# A nanobody against a helix and strand surface of an Lrp/AsnC regulator

The nanobody covered a surface where a helix, bearing both acidic and hydrophobic side chains, led through a short loop into a β-strand that began with basic residues. This surface belonged to the target, an Lrp/AsnC family transcriptional regulator from Rhizobiaceae.

Target sequence: MDNLPRKRAGSNGSPDNVTAADREILAILQEDARATIEDIAARTGLSPSSAQRRLQRLREQKVILGDVSIIDAKKVGLGVTLLVELELERDRPELMANLHRWIAKTPEVQEAWCITGRGDYTLVVVCRSIDDFDTLAERLVNENPNVRKFTTHVVLKTLKRGLAVPLT

Starting nanobody: DVQLVESGGGLVQAGGSLRLSCAASGFLFKNVNLYWGRQAPGKGREWVSFIDRGGTDIAYASSVKGRFTISRDNAKNTLYLQMNNLKPEDTALYYCAKQLRTALEFERSWGQGTQVTVSS

The two are predicted to dock like this:
């Protein structure tokens, strides 16, 4: 009966919190999130009940963060992608928190990172047009007075873009 | 090597006047918008006045409107702030700034400032 995986606090430095069977489940789902428990069980050699318990645990432990549809932005009128580098004037927690909240509430900002190197932050922005970006950028600088500088690169071609992680 | 160097600050009695200057170098002065800001002791920077590159779009913070006059001399690469009827609450470090803003770029650059102290 005792087949449940265990968590060990002292083994968190171990590279494998996720078993080989778990990795097979994850590989199936990141290619096709519509795969059923029966499909997963058949492809992994697990029983349906074992596949279901593992999947539930992977969601509860936030190994699987969620499920979403991937949308082609150009086909819905959002044909401009921009890479924006921000530099801040001061490195103060309350001013950084203001920028983080602005990012979180701004749907045109698809991705944002705090980075090393010459800039402080890198954003991926998706807009309908350069005019719409200009309006968004005005909001950015007006609502975030700590922004000293931004520079922007317009994406000409998307060569590769995805969320898949290498599991094997 | 962008430089903005303020001068003309000092100690003045309430009700008095000062004229601040900002000498600029290292960029095309006539092509940028310019503004004055100030920082009072223990406070953040506050916007005071703005002038566009053409000298026709001018704005003031409500606390200084009617008392302060911004101007620019593109031939001398110099920005000015005439401050009249000064009040003790105008005491601050005053600095000039340039702002580059295009659709795709933004940059804000500041001078080191000149101290204005208004005694009651």

Residues are numbered sequentially along each chain, not by an antibody convention. All structures and binding effects described here were predicted by computation, not measured in the laboratory. Each step mutated the best design so far.

## Step 1

Mutating Arg101 to Tyr, Phe106 to Gln, Glu107 to Asp and Arg108 to Glu was a setback for predicted binding relative to the starting design. All four lay in the binder's third complementarity-determining region (CDR3), where Arg101 had formed salt bridges with target Asp134 and Glu138. Neutral tyrosine could not replace these, although the variant's own contacts remained unknown because it could not be placed reliably.

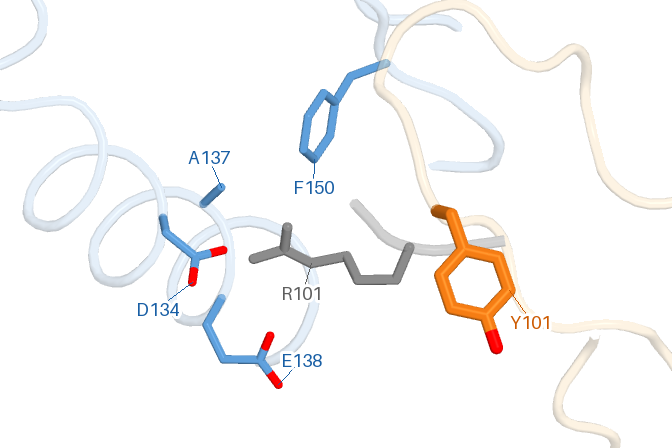
Arg101 to Tyr, overlaid on the earlier pose near target Asp134 and Glu138, with the old side chain gray, the new one orange and target residues blue. Here and below, any dashes link polar atoms that lie close in one sampled model; some don't hold up in repeat predictions, and the text doesn't count them.

## Step 2

With Ala103 to Val, Leu104 to Phe and Arg108 to Tyr, predicted affinity probably worsened. Binder Leu104 had rested against target Phe133, Thr152 and Val154. No dependable pose emerged, but a rigid ring may have fitted this hydrophobic patch less well.

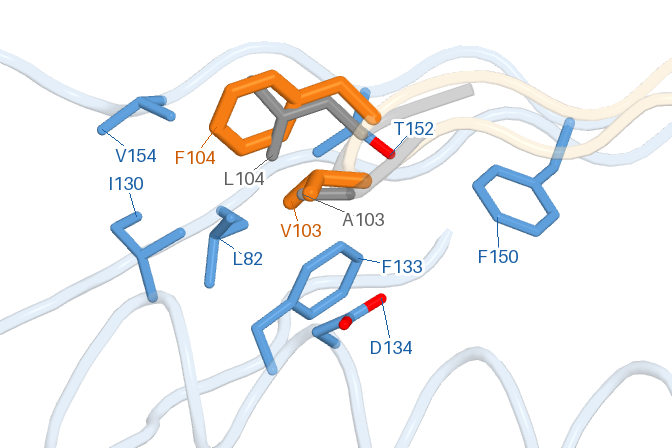
Leu104 to Phe and Ala103 to Val, beside target Phe133, Thr152 and Val154.

## Step 3

After Arg101 to Ile, Phe106 to Tyr and Glu107 to Tyr, the nanobody was expected to bind more loosely. Its Phe106 had lain against target Val141 and the stretch from Val147 to Phe150. Burying a hydroxyl there may have been costly, as may losing the salt bridges of the other two residues.

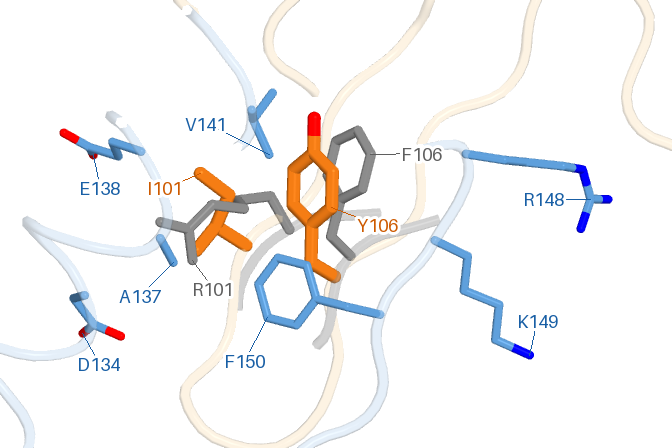
Phe106 to Tyr and Arg101 to Ile, near target Glu138, Val141 and Phe150.

## Step 4

Changing Arg101 to Leu, Phe106 to Leu and Arg108 to His weakened modelled affinity. Binder Arg108 had hydrogen-bonded to the backbone of target Pro145. The new geometry was uncertain, but histidine offered less reach, and the leucines supplied neither charge nor an aromatic face.

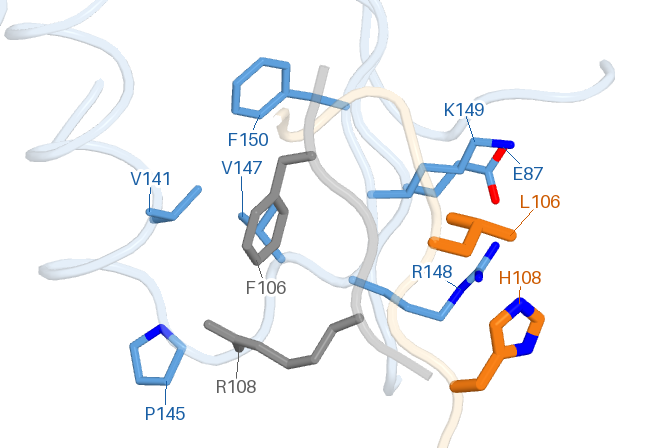
Phe106 to Leu and Arg108 to His, overlaid on the earlier pose near target Val141, Pro145 and Phe150.

## Step 5

Relative to the best design so far, Ala103 to Phe, Leu104 to Tyr and Arg108 to Phe gave a poorer predicted binder. Binder Ala103 had only grazed the target helix, while Leu104 had shared a backbone hydrogen bond with target Thr152. Adjacent rings may have crowded this pairing.

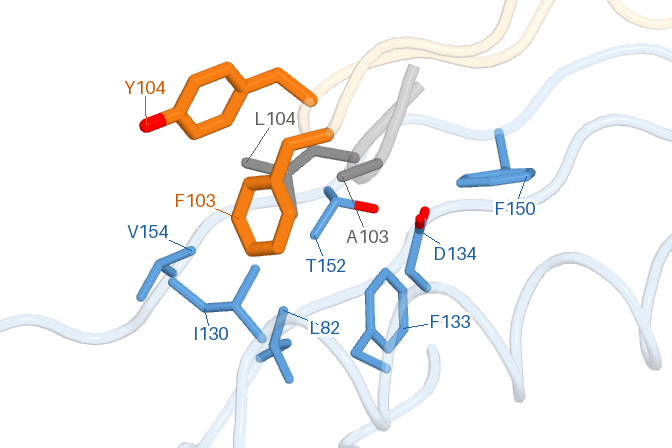
Leu104 to Tyr and Ala103 to Phe, beside target Ile130, Phe133 and Thr152.

## Step 6

In computed binding, Leu104 to Ile, Phe106 to Tyr, Glu107 to Arg and Arg108 to Thr together lost ground. Binder Glu107 had paired with target Arg148 and touched Lys149. Arginine there might have been repelled, though its effect was inseparable from the other changes.

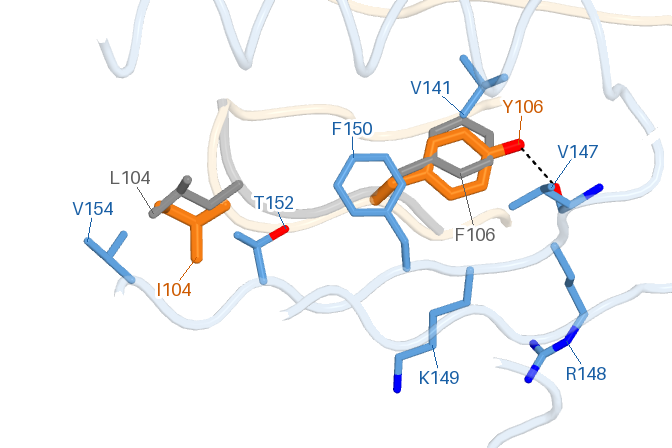
Phe106 to Tyr and Leu104 to Ile, against target Val141, Phe150 and Thr152.

## Step 7

Next came Arg101 to Ala, Ala103 to Val and Leu104 to Val, and predicted affinity fell. Alanine removed the charge facing target Asp134 and Glu138, and valine at binder position 104 was perhaps too short to fill the space beside target Phe133.

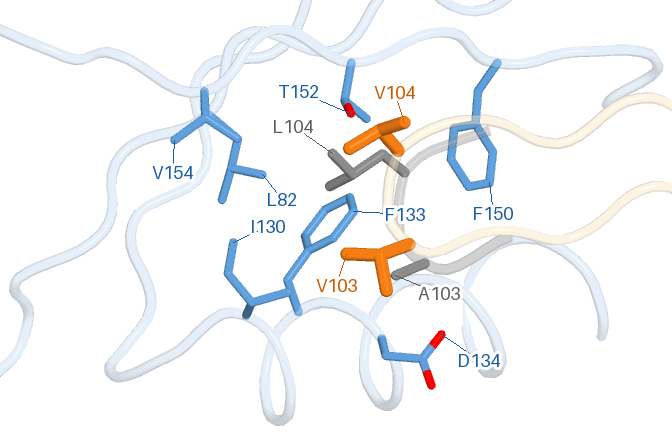
Leu104 to Val and Ala103 to Val, near target Phe133, Asp134 and Val154.

## Step 8

Following Arg101 to Tyr, Phe106 to Gln and Arg108 to Leu, looser binding was predicted. The variant had no reliable placement, but polar glutamine seemed ill suited to target Val141 and Val147, and a leucine side chain could not hydrogen-bond to the target loop.

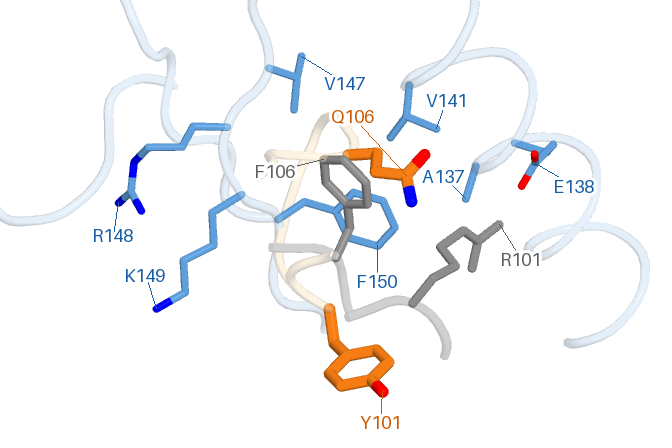
Phe106 to Gln and Arg101 to Tyr, overlaid on the earlier pose near target Glu138, Val141 and Val147.

## Step 9

Mutating Thr102 to Asn, Phe106 to Ala, Glu107 to Trp and Arg108 to Trp reduced computed affinity. Binder Thr102 had merely brushed target Asp134, so removing the well-packed ring or adding bulky tryptophans was a likelier cause. The starting sequence remained the best design so far.

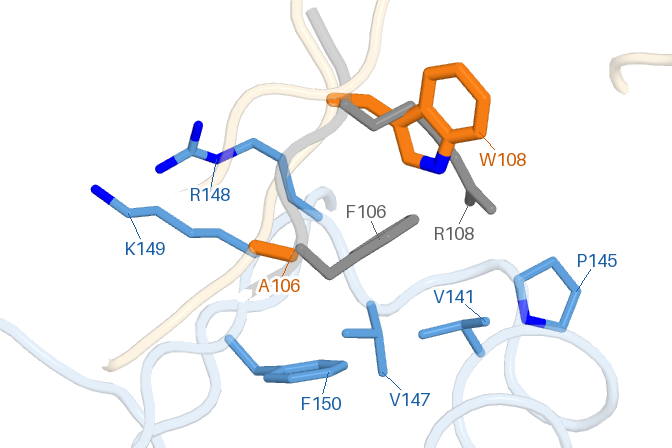
Phe106 to Ala and Arg108 to Trp, overlaid on the earlier pose near target Val141, Pro145 and Phe150.

## Step 10

Compared with the starting design, Arg53 to Lys and Glu107 to Ser made a far better predicted binder, and both were carried forward. Position 53, in CDR2, made no lasting target contact before or after. Ser107 gave up the salt bridge to target Arg148 and only skimmed that residue and Lys149.

Elsewhere, binder Asn33 gained a hydrogen bond to target Asn142, and binder Phe50 settled against target Pro145. Binder Arg108 lost its backbone bond to target Arg148 but took over the salt bridge to target Glu89 from framework Arg45, which no longer sat near the like-charged target Arg90. This resettling plausibly outweighed the losses, although neither mutation was tested alone.

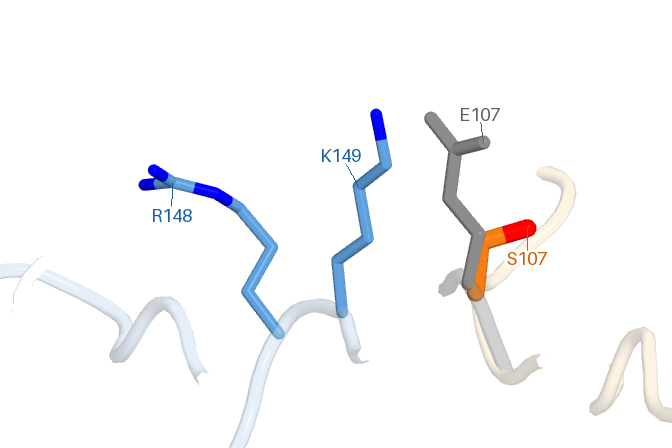
Glu107 to Ser, beside target Arg148 and Lys149.

## Step 11

For predicted binding, Ala103 to Arg with Arg108 to Lys was a large setback from the best design so far. Binder Ala103 had rested on target Asp134, while Arg108 had engaged target Glu89 and the backbone of Pro145 and Val147. Both replacements looked chemically compatible, and these contacts did not explain the result.

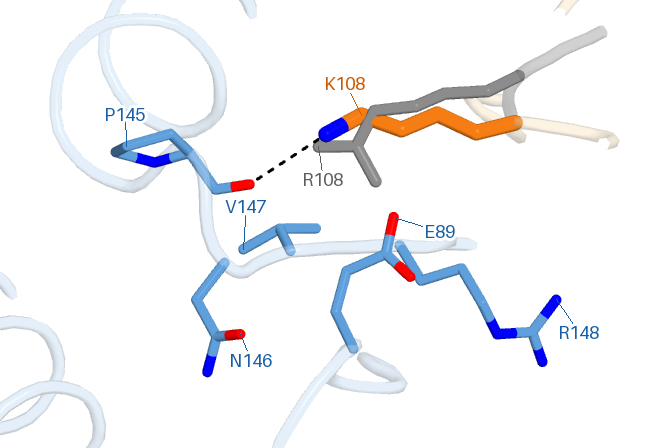
Arg108 to Lys, near target Glu89, Pro145 and Val147.

## Step 12

With Phe106 to Trp and Ser107 to Glu, modelled affinity worsened greatly. The indole may have been too large for the site between target Val141 and Phe150. However, restoring glutamate beside target Arg148 also undid part of step 10.

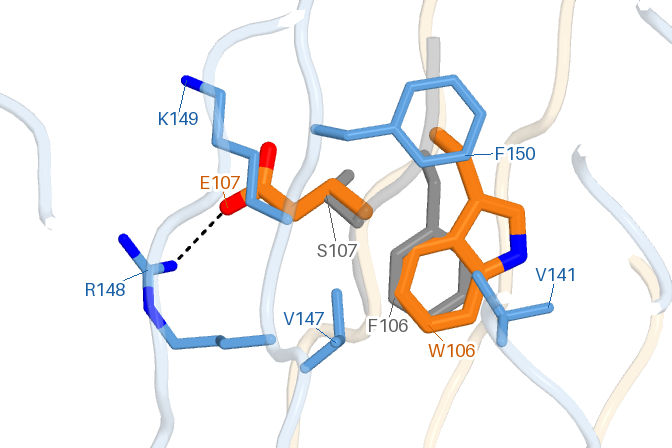
Phe106 to Trp and Ser107 to Glu, against target Val141, Arg148 and Phe150.

## Step 13

After Phe50 to Tyr, Leu104 to Tyr, Phe106 to Met and Arg108 to Trp, the nanobody was expected to bind far more loosely. Its Phe50 had covered target Asn142 and Pro145. Altering that contact, both hydrophobic CDR3 anchors and the charge facing target Glu89 left no credible pose or identifiable single cause.

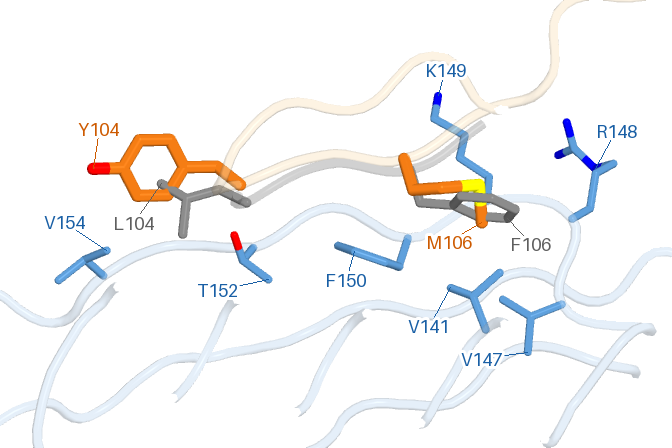
Phe106 to Met and Leu104 to Tyr, near target Val141, Phe150 and Val154.

## Step 14

Changing Ala103 to Gly, Glu105 to Thr, Phe106 to His and Arg108 to Lys sharply weakened predicted affinity. Binder Glu105 had leaned on target Thr151. Besides any change there, glycine may have loosened CDR3, and histidine offered a more polar ring to target Val141 and Val147.

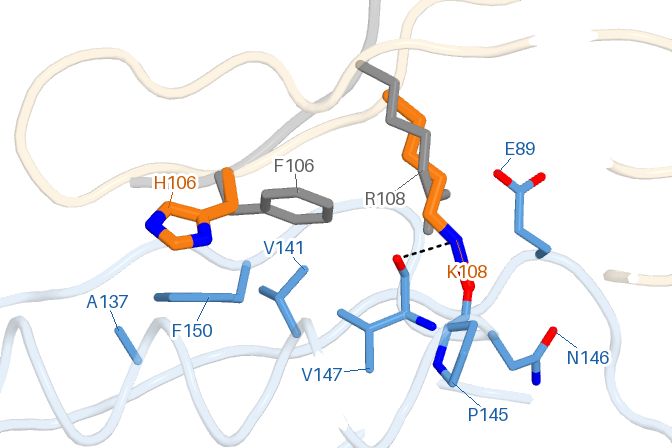
Phe106 to His and Arg108 to Lys, near target Glu89, Val141 and Val147.

## Step 15

Against the best design so far, Ala103 to Arg, Leu104 to Ser and Glu105 to Met produced a far poorer computed binder. Binder Leu104 had contacted target Ile130, Phe133, Thr152 and Val154, a largely hydrophobic patch that small, polar serine presumably could not cover.

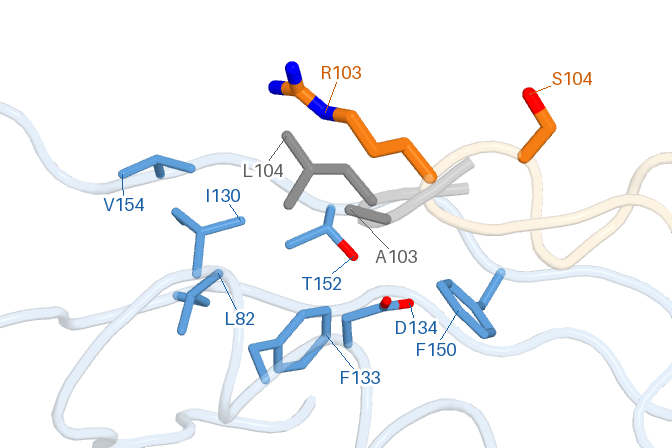
Leu104 to Ser and Ala103 to Arg, overlaid on the earlier pose near target Ile130, Phe133 and Asp134.

## Step 16

In predicted binding, Lys30 to Ser, Thr56 to Ser, Asp57 to Ser and Ala103 to Arg were an improvement, and all were kept. Binder Arg103 retained alanine's contact with target Asp134, lay along Ile130 and formed a salt bridge with Asp131, suiting the acidic helix.

The serines, in CDR1 and CDR2, made no persistent target contact, although Asp57 had grazed target Asn142. The new salt bridge was a plausible contributor, but Arg103 had also appeared in the losses of steps 11 and 15, so context evidently mattered.

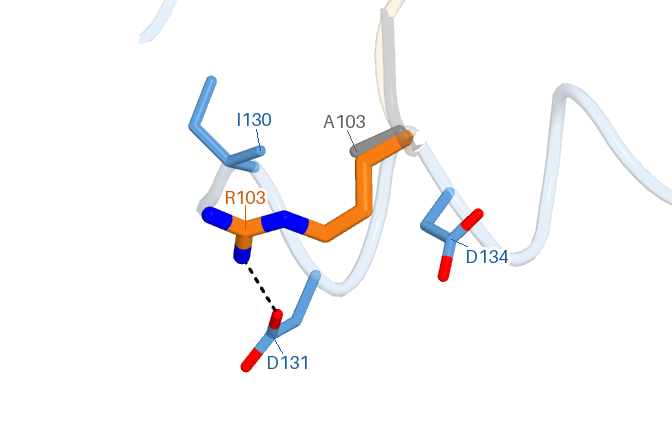
Ala103 to Arg, beside target Ile130, Asp131 and Asp134.

## Step 17

Next came Asn33 to Tyr, Phe50 to Val and Leu104 to Ile, and computed affinity dropped steeply. Binder Asn33, in CDR1, had hydrogen-bonded to target Asn142, which binder Phe50 also covered. Resizing both may have disrupted that fit, and β-branched isoleucine may have sat differently against target Phe133.

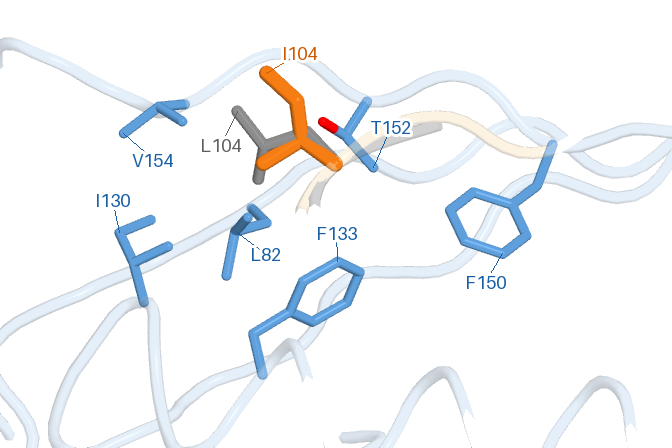
Leu104 to Ile, among target Ile130, Phe133, Thr152 and Val154.

## Step 18

After Gly54 to Ser, Glu105 to Ser and Arg108 to Lys, much tighter binding was predicted, and all three were retained. Position 54, in CDR2, still made no stable target contact. Ser105 brushed target Phe150, as glutamate had, but no longer Thr151. Lys108 preserved arginine's bonds to target Glu89 and the backbone of Pro145 and Val147, while binder Tyr35 gained packing against Pro145.

These modest changes did not explain the size of the gain, nor why Arg103 and Lys108 were tolerated together here after faring so poorly in step 11.

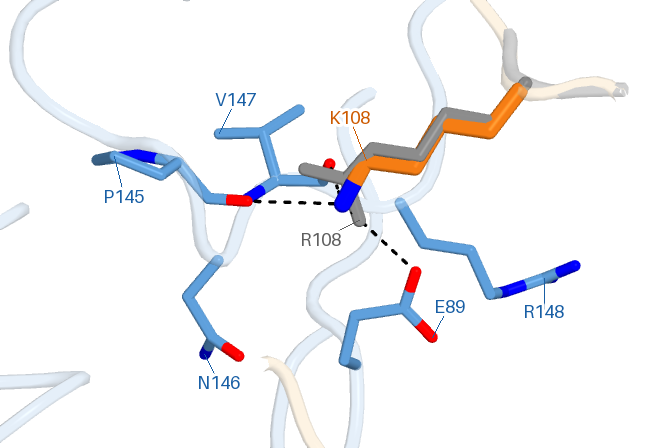
Arg108 to Lys, beside target Glu89 and the loop from Pro145 to Val147.

## The resulting design and the target's preferences

Step 18 gave the best design overall, with a confidently modelled interface and far better predicted binding than the start.

Final nanobody: DVQLVESGGGLVQAGGSLRLSCAASGFLFSNVNLYWGRQAPGKGREWVSFIDKSGSSIAYASSVKGRFTISRDNAKNTLYLQMNNLKPEDTALYYCAKQLRTRLSFSKSWGQGTQVTVSS

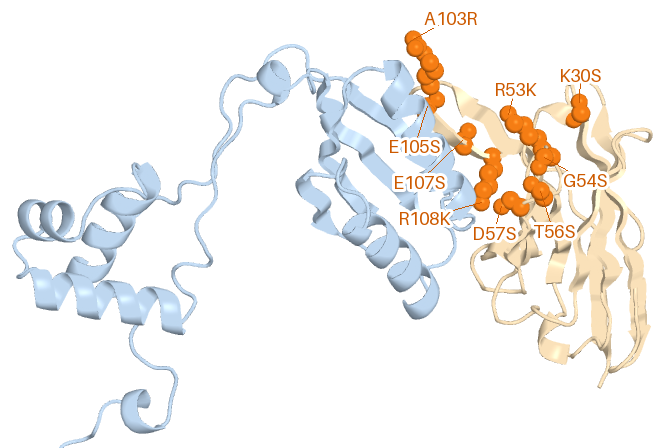
The final complex, with the target pale blue, the binder pale orange and side chains differing from the start as orange spheres.

The predictions favored a CDR3 whose backbone paired with the target strand at Phe150 and Thr152, with binder Leu104 and Phe106 occupying the neighboring hydrophobic patches. Long, positive side chains flanked this core: Arg101 and Arg103 faced the acidic helix, and Lys108, like arginine before it, reached target Glu89 and the loop backbone.

Outside CDR3, polar Asn33 and aromatic Tyr35, Trp47 and Phe50 of the binder covered the area around target Asn142 and Pro145. Framework Glu46 paired with target Arg90 and Arg92, although binder Lys43 left a like charge near Arg90.

The largest predicted gains included replacing glutamate with small, neutral serine at binder positions 107 and 105, always alongside other mutations. The combinations to avoid were those that replaced Leu104 or Phe106, even conservatively, or removed the positive charge at 101 or 108. Because no mutation was tested alone, these preferences remained inferences from groups of changes.